# Mutating a minibinder against ribosomal protein bS6

The target is small ribosomal subunit protein bS6 from a candidate division WOR-3 bacterium.

Target sequence: MRNYEMVVILDTALADTDRDSLIGKLKNIIEKKGKLQAMEIWGKRELAYEINHRKEGFYVIFNFEAPPETINELKQEIRMNKSYLRELIVRK

Starting binder: SREREAFREARPVFRRMARILLSGKPGDYKIEHEGSEIEIHIDEDGRVSATIDAGGFSPEVIAFLFKLFSSPEARKRVLR

Structure prediction before any mutation:
């Protein structure tokens, strides 16, 4: 088990319910074999043109403890859905 | 201060991360610095996936890497 911080930036074109569903799915992946320690919703923030001309992204920060296979599962989920604009994982 | 020295010594890492993210060019990138590592993947749609192994980076360096990931203005500033 290791400590991680993950930043996810979601497409603001998502309906609130779809966005909440994706956040819930990430929480479930973490809680399956790990423990979510904190989640911070920073909300909509401006993006520069460098992210495919998108104006805004929806920022969520997860702090959690999990085994390495949880990271692979998170990456797989995020790669499968184009609504995730950016992902950053810091392994502590 | 030791924090400022560690920050200055990480400047090449900051600059390279900033160049990769501002370019938006699809590819796989790896930045190595004194036993620590950053992996960045940019796909054809411009989506960014990154992993930082924080083992060798100080908390102040990690915070700034996070800022570079989050803020185009920070990226532009570090390259000036």
């Amino acid at each position: 088990m290791r400590n991680y911080e993950m930043v996810v930036i979601l497409d603001t074109a998502l309906a609130d319910t779809d966005r909440d569903s994706l956040i819930g799915k990430l929480k479930n992946i973490i809680e399956k074999k790990g423990k979510l320690q904190a989640m911070e919703i920073w909300g909509k923030r401006e993006l520069a043109y460098e992210i495919n001309h998108r104006k805004e992204g929806f920022y969520v920060i997860f702090n959690f403890e999990a085994p390495p296979e949880t990271i692979n599962e998170l990456k797989q989920e995020i790669r499968m859905n184009k609504s995730y604009l950016r992902e950053l994982i810091v392994r502590k | 201060s030791r924090e400022r020295e560690a920050f200055r010594e990480a400047r090449p890492v900051f600059r390279r991360m900033a160049r990769i993210l501002l370019s938006g060019k699809p590819g796989d990138y790896k930045i190595e610095h004194e036993g620590s590592e950053i992996e960045i993947h940019i796909d054809e749609d411009g989506r960014v996936s990154a992993t930082i192994d924080a083992g060798g980076f100080s908390p102040e360096v990690i915070a700034f890497l996070f800022k570079l990931f989050s803020s185009p203005e920070a990226r532009k500033r570090v390259l000036r």

Every structure and outcome here is computed, and none rests on a measurement.

## Step 1

What happens with L21F and V48A? The binder's Leu21, in helix 1, grazes target Glu50. Its Val48, in strand 3, pairs with the backbone of target Leu85 and Glu87 and rests against Arg86.

The predicted effect is negative, so the starting binder remains the working design. Phe21 still only grazes Glu50, while Ala48 keeps just the Glu87 pairing. The smaller side chain may support the strand less well, though neither mutation is tested alone.

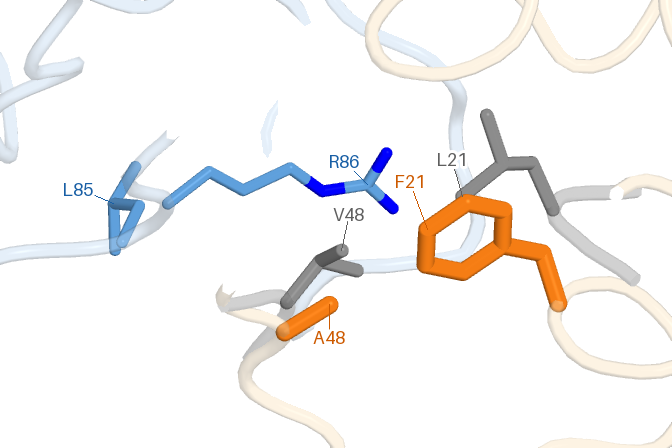
V48A and L21F, with old side chains gray, new ones orange, and target Leu85 and Arg86 blue. Throughout, dashed lines are the polar contacts of just the one model drawn; the discussion ignores those that don't recur across predictions.

## Step 2

Binder Thr51, in strand 3, hydrogen-bonds to target Lys75. What does T51I do?

Predicted binding is about unchanged, and threonine stays. Ile51 lies against Lys75, so nonpolar contact may offset the lost hydrogen bond.

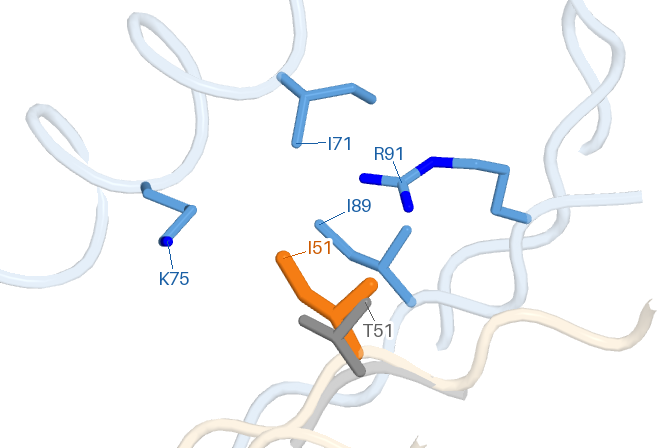
T51I with target Ile71, Lys75, Ile89 and Arg91.

## Step 3

How do V48N and D53E fare in strand 3? Binder Val48 lies along target Leu85 to Glu87, and binder Asp53 forms a salt bridge with target Arg91.

The pair is predicted to weaken binding greatly and is dropped. Glu53 bridges to target Arg2 and Arg91. Asn48 hydrogen-bonds to Arg86 but, like alanine, loses the Leu85 pairing. Valine's preference for strands may matter more than added polar contacts.

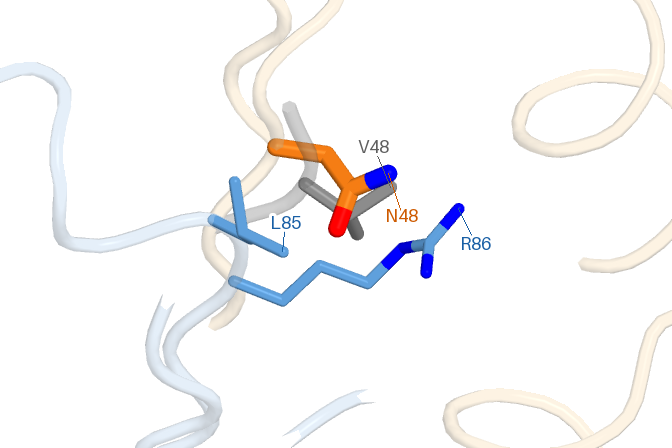
V48N with target Leu85 and Arg86.

## Step 4

What follows from A50G and G56S? Binder Ala50, in strand 3, pairs with the backbone of target Glu87 and Ile89, while the binder's loop residue Gly56 makes no lasting contact.

This variant comes out ahead in the prediction and becomes the working design. Gly50 keeps the pairing, and both its backbone and binder Ser49 gain hydrogen bonds to target Lys75. Binder Ile62 meets target Val90. Removing a methyl group may let the strand settle closer, though Ser56, still without steady contact, could contribute.

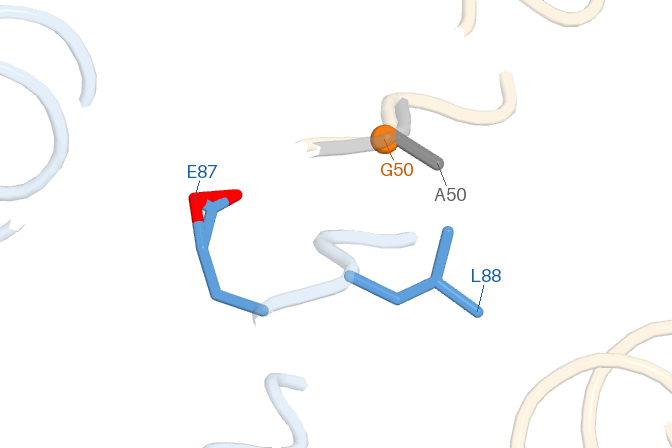
A50G with target Glu87 and Leu88.

## Step 5

Binder Leu22 in helix 1 touches target Glu50, and binder Pro72 in helix 3 touches target Ala48. What do L22R and P72S change?

The prediction hardly moves, and neither is kept. Arg22 and Ser72 touch the same partners, suggesting that this target loop tolerates varied side chains.

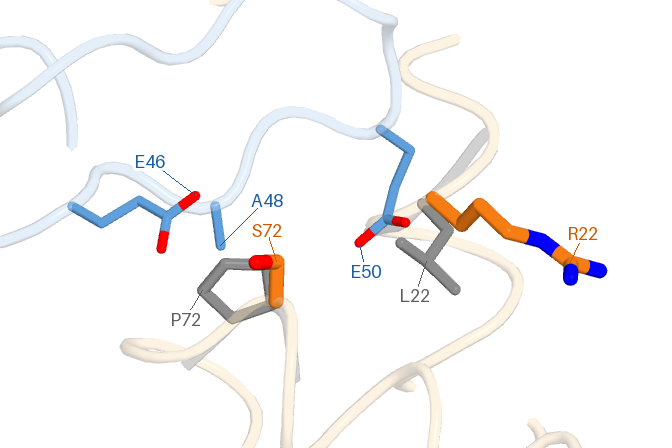
P72S and L22R with target Glu46, Ala48 and Glu50.

## Step 6

What about R47Q with E73N? Binder Arg47, in strand 3, hydrogen-bonds to the target backbone at Ile78, Arg79, Asn81 and Tyr84 and leans on Lys82 and Leu85. Binder Glu73, in helix 3, has no regular partner.

The predicted effect is neutral, and the working design stands. Gln47 retains those hydrogen bonds except the one to Arg79, so donating them probably matters more than carrying a charge.

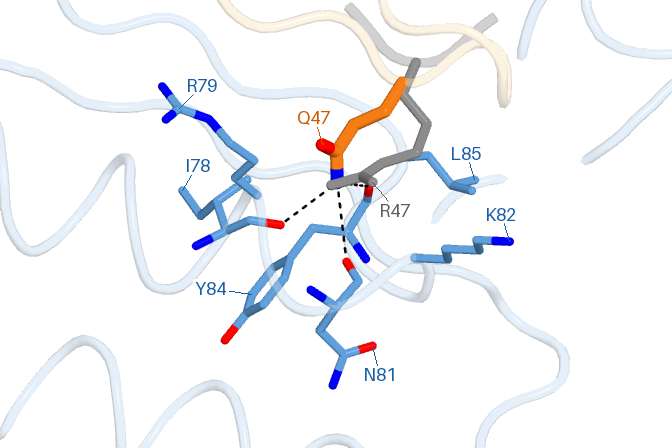
R47Q with target Ile78, Arg79, Asn81 and Tyr84.

## Step 7

Binder Leu22 rests on target Glu50, and the binder's loop residue Asp45 forms a salt bridge with target Lys82. How do L22N and D45E compare?

They come out about level in the prediction and are set aside. Asn22 only brushes target Tyr49 and Glu50, and Glu45 loses the bridge. Both original contacts therefore seem dispensable.

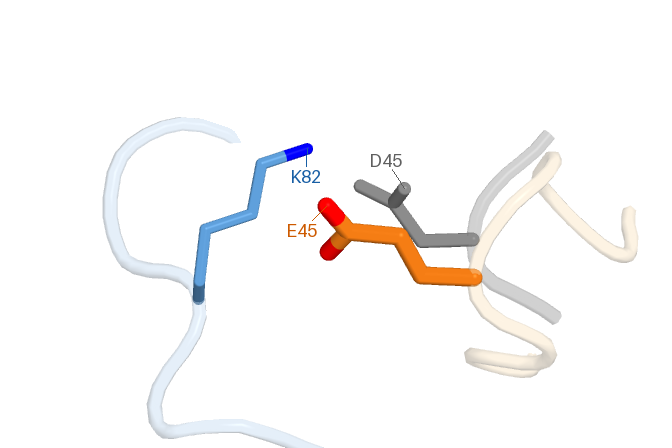
D45E with target Lys82.

## Step 8

What is the effect of L21K and F69K? Binder Leu21 skims target Glu50 and Arg86. Binder Phe69, in helix 2, sits against target Val7, Arg86, Glu87 and Leu88.

The variant falls far behind in the prediction and is discarded. It cannot be placed reliably on the target, so its contacts are unknown. Plausibly, lysine at position 69 suits neither the nonpolar Val7 and Leu88 nor the positive Arg86, but L21K may share responsibility.

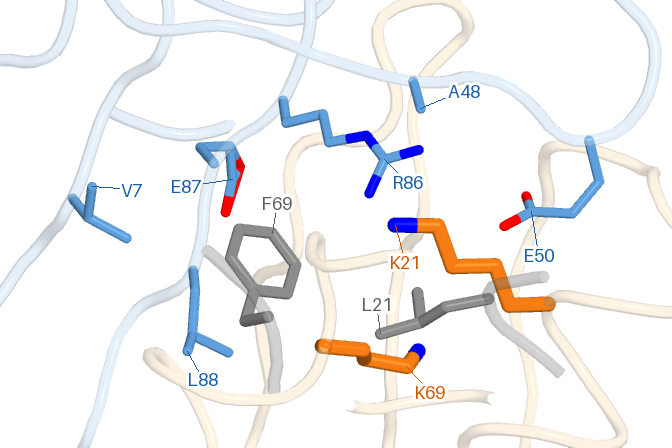
F69K and L21K overlaid on the working design's pose, with target Val7, Glu50, Arg86 and Leu88.

## Step 9

Binder Ser70, in helix 2, makes a backbone hydrogen bond to target Tyr59, while binder Ser71, in the next loop, has no stable contact. What do S70F and S71N bring?

The predicted effect is positive, and both join the working design. Phe70 nestles against target Val7, Ile9, Arg86 and Leu88, whereas Asn71 finds no partner. Covering this largely nonpolar patch probably outweighs the loss of binder Ser49's hydrogen bonds and Ile62's contact.

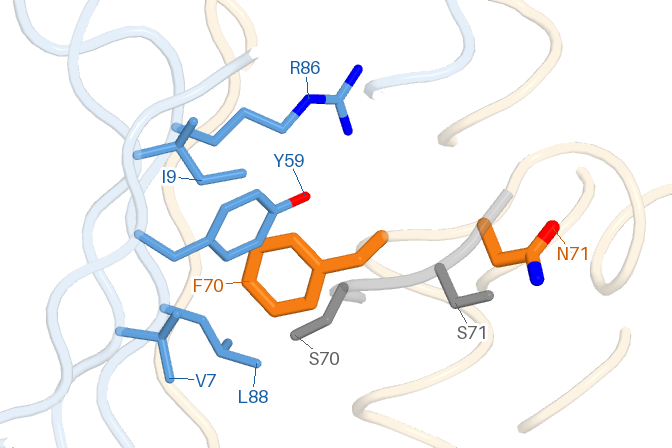
S70F and S71N with target Val7, Ile9, Tyr59, Arg86 and Leu88.

## Step 10

How does the binder respond to S49T and F69D? Its Ser49, in strand 3, touches target Glu87, and its Phe69 lies across target Arg86 to Leu88.

Binding is predicted to weaken sharply, so neither is adopted. Thr49 keeps its contact. Asp69 gains a salt bridge with Arg86 but leaves Glu87 and Leu88, and binder Phe70 loses target Val7 and Leu88. A charge pair seems a poor substitute for aromatic packing here.

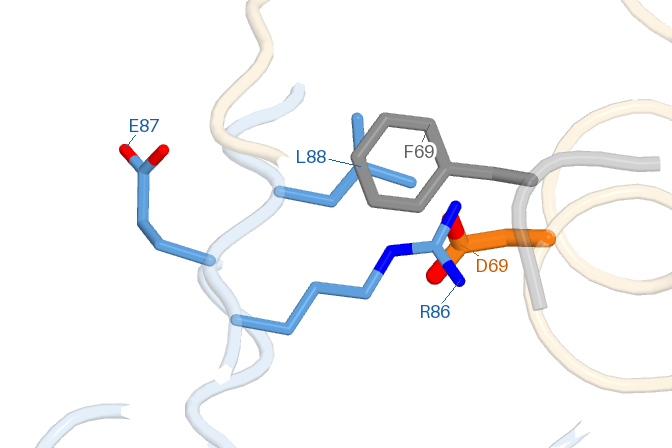
F69D with target Arg86, Glu87 and Leu88.

## Step 11

Binder Phe66, in helix 2, contacts target Val7 and Leu88. Does F66L make a difference?

The predicted effect is negligible, and the mutation is not retained. Leu66 reaches Leu88 but not Val7, suggesting that the ring is optional here.

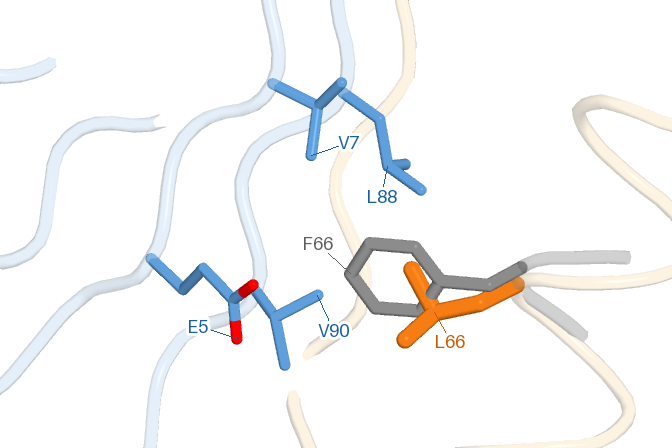
F66L with target Glu5, Val7, Leu88 and Val90.

## Step 12

What comes of L21M and F70H? Binder Leu21 lightly touches target Glu50, and binder Phe70 covers target Val7, Ile9, Arg86 and Leu88.

The pair comes out behind in the prediction and is dropped. Met21 grazes Arg86, and His70 makes only glancing contacts. Its smaller, more polar ring probably covers the patch less well.

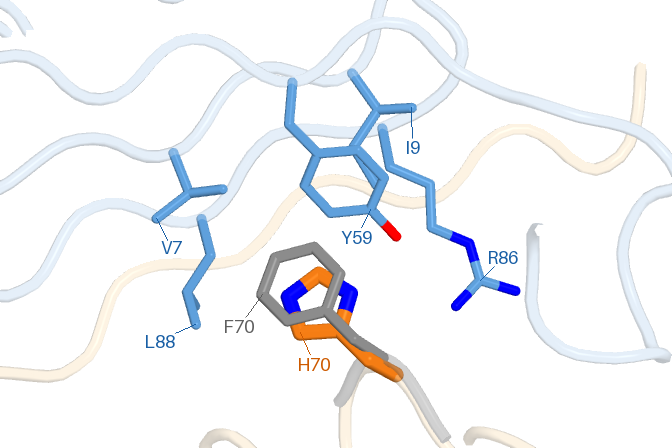
F70H with target Val7, Ile9, Tyr59, Arg86 and Leu88.

## Step 13

Binder Pro72 rests on target Ala48. Where does P72M lead?

Predicted binding stays much the same, and proline remains. Met72 shifts to target Tyr49 and Glu50, apparently an even trade along that loop.

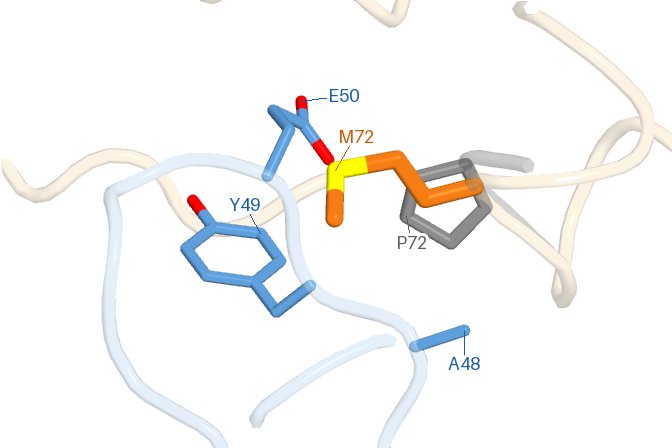
P72M with target Ala48, Tyr49 and Glu50.

## Step 14

Binder Arg75, in helix 3, sits near the likewise positive target Arg86. What does the charge reversal R75E do?

The result is a near tie in the prediction, so arginine stays. Glu75 makes no persistent contact, which suggests that the original repulsion costs little.

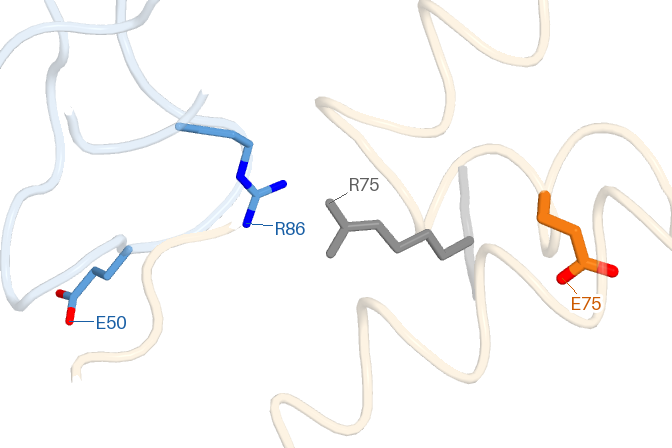
R75E with target Glu50 and Arg86.

## Step 15

What if F69W accompanies F70H? Binder Phe69 spans target Arg86 to Leu88, and binder Phe70 also reaches target Val7 and Ile9.

The predicted effect is negative, and both phenylalanines stay. Trp69 keeps a backbone hydrogen bond to Arg86 but packs only against Leu88. His70 again makes scant contact, and binder Phe66 loses Leu88. Histidine, shared with step 12, is a plausible cause, leaving tryptophan's own effect uncertain.

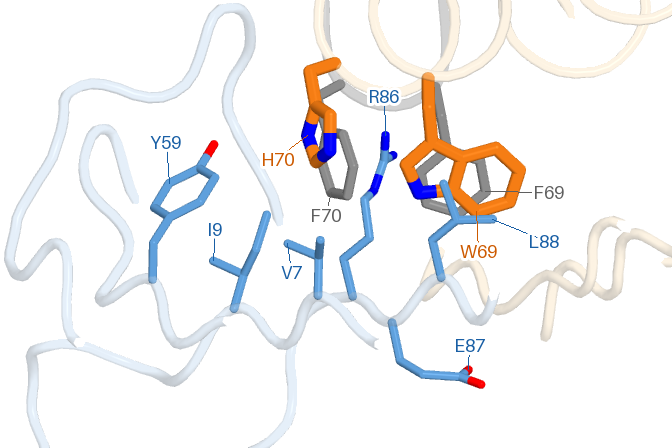
F70H and F69W with target Val7, Ile9, Arg86 and Leu88.

## Step 16

Binder Phe66 lies against target Val7 and Leu88. How does F66K fare?

It is predicted to strengthen binding and enters the working design. Lys66 forms a salt bridge with target Glu5 while lying along target Leu88 and Val90. Since leucine makes little difference here, the gain likely comes from combining a nonpolar stem with a positive tip.

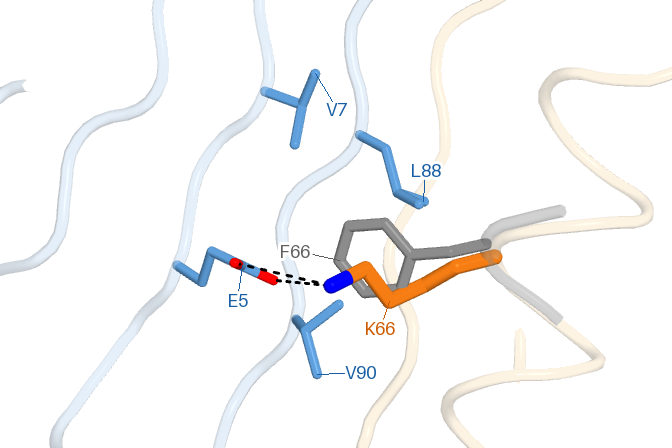
F66K with target Glu5, Val7, Leu88 and Val90.

## The resulting design

The best design carries A50G, G56S, F66K, S70F and S71N. It comes out far ahead of the start in the prediction, with a confidently modelled interface.

Final sequence: SREREAFREARPVFRRMARILLSGKPGDYKIEHEGSEIEIHIDEDGRVSGTIDAGSFSPEVIAFLKKLFFNPEARKRVLR

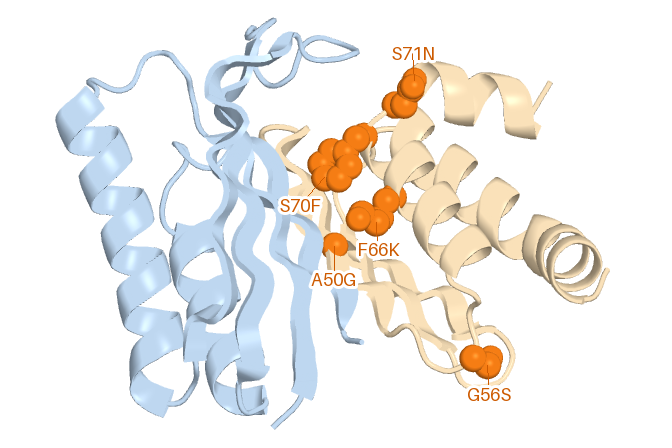
The whole final complex, with the target pale blue, the binder pale orange and mutated side chains as orange spheres.

## What this target wants

The predictions favor a binder strand, positions 48 to 54, paired with the target backbone from Glu87 to Arg91. Strand-forming valine appears to suit position 48, and glycine position 50, though both inferences come from paired mutations. Binder position 47 accepts either arginine or glutamine as a hydrogen-bond donor.

In helix 2, they favor phenylalanines at 69 and 70 over the target patch around Val7, Ile9 and Leu88, with lysine at 66 reaching target Glu5. Binder positions 22, 45, 51, 72 and 75 tolerate the substitutions tried.

The variants that fall behind in the predictions suggest avoiding alanine or asparagine at 48, either charge at 69, and histidine at 70. A new salt bridge seems to help when the surrounding packing and strand pairing survive.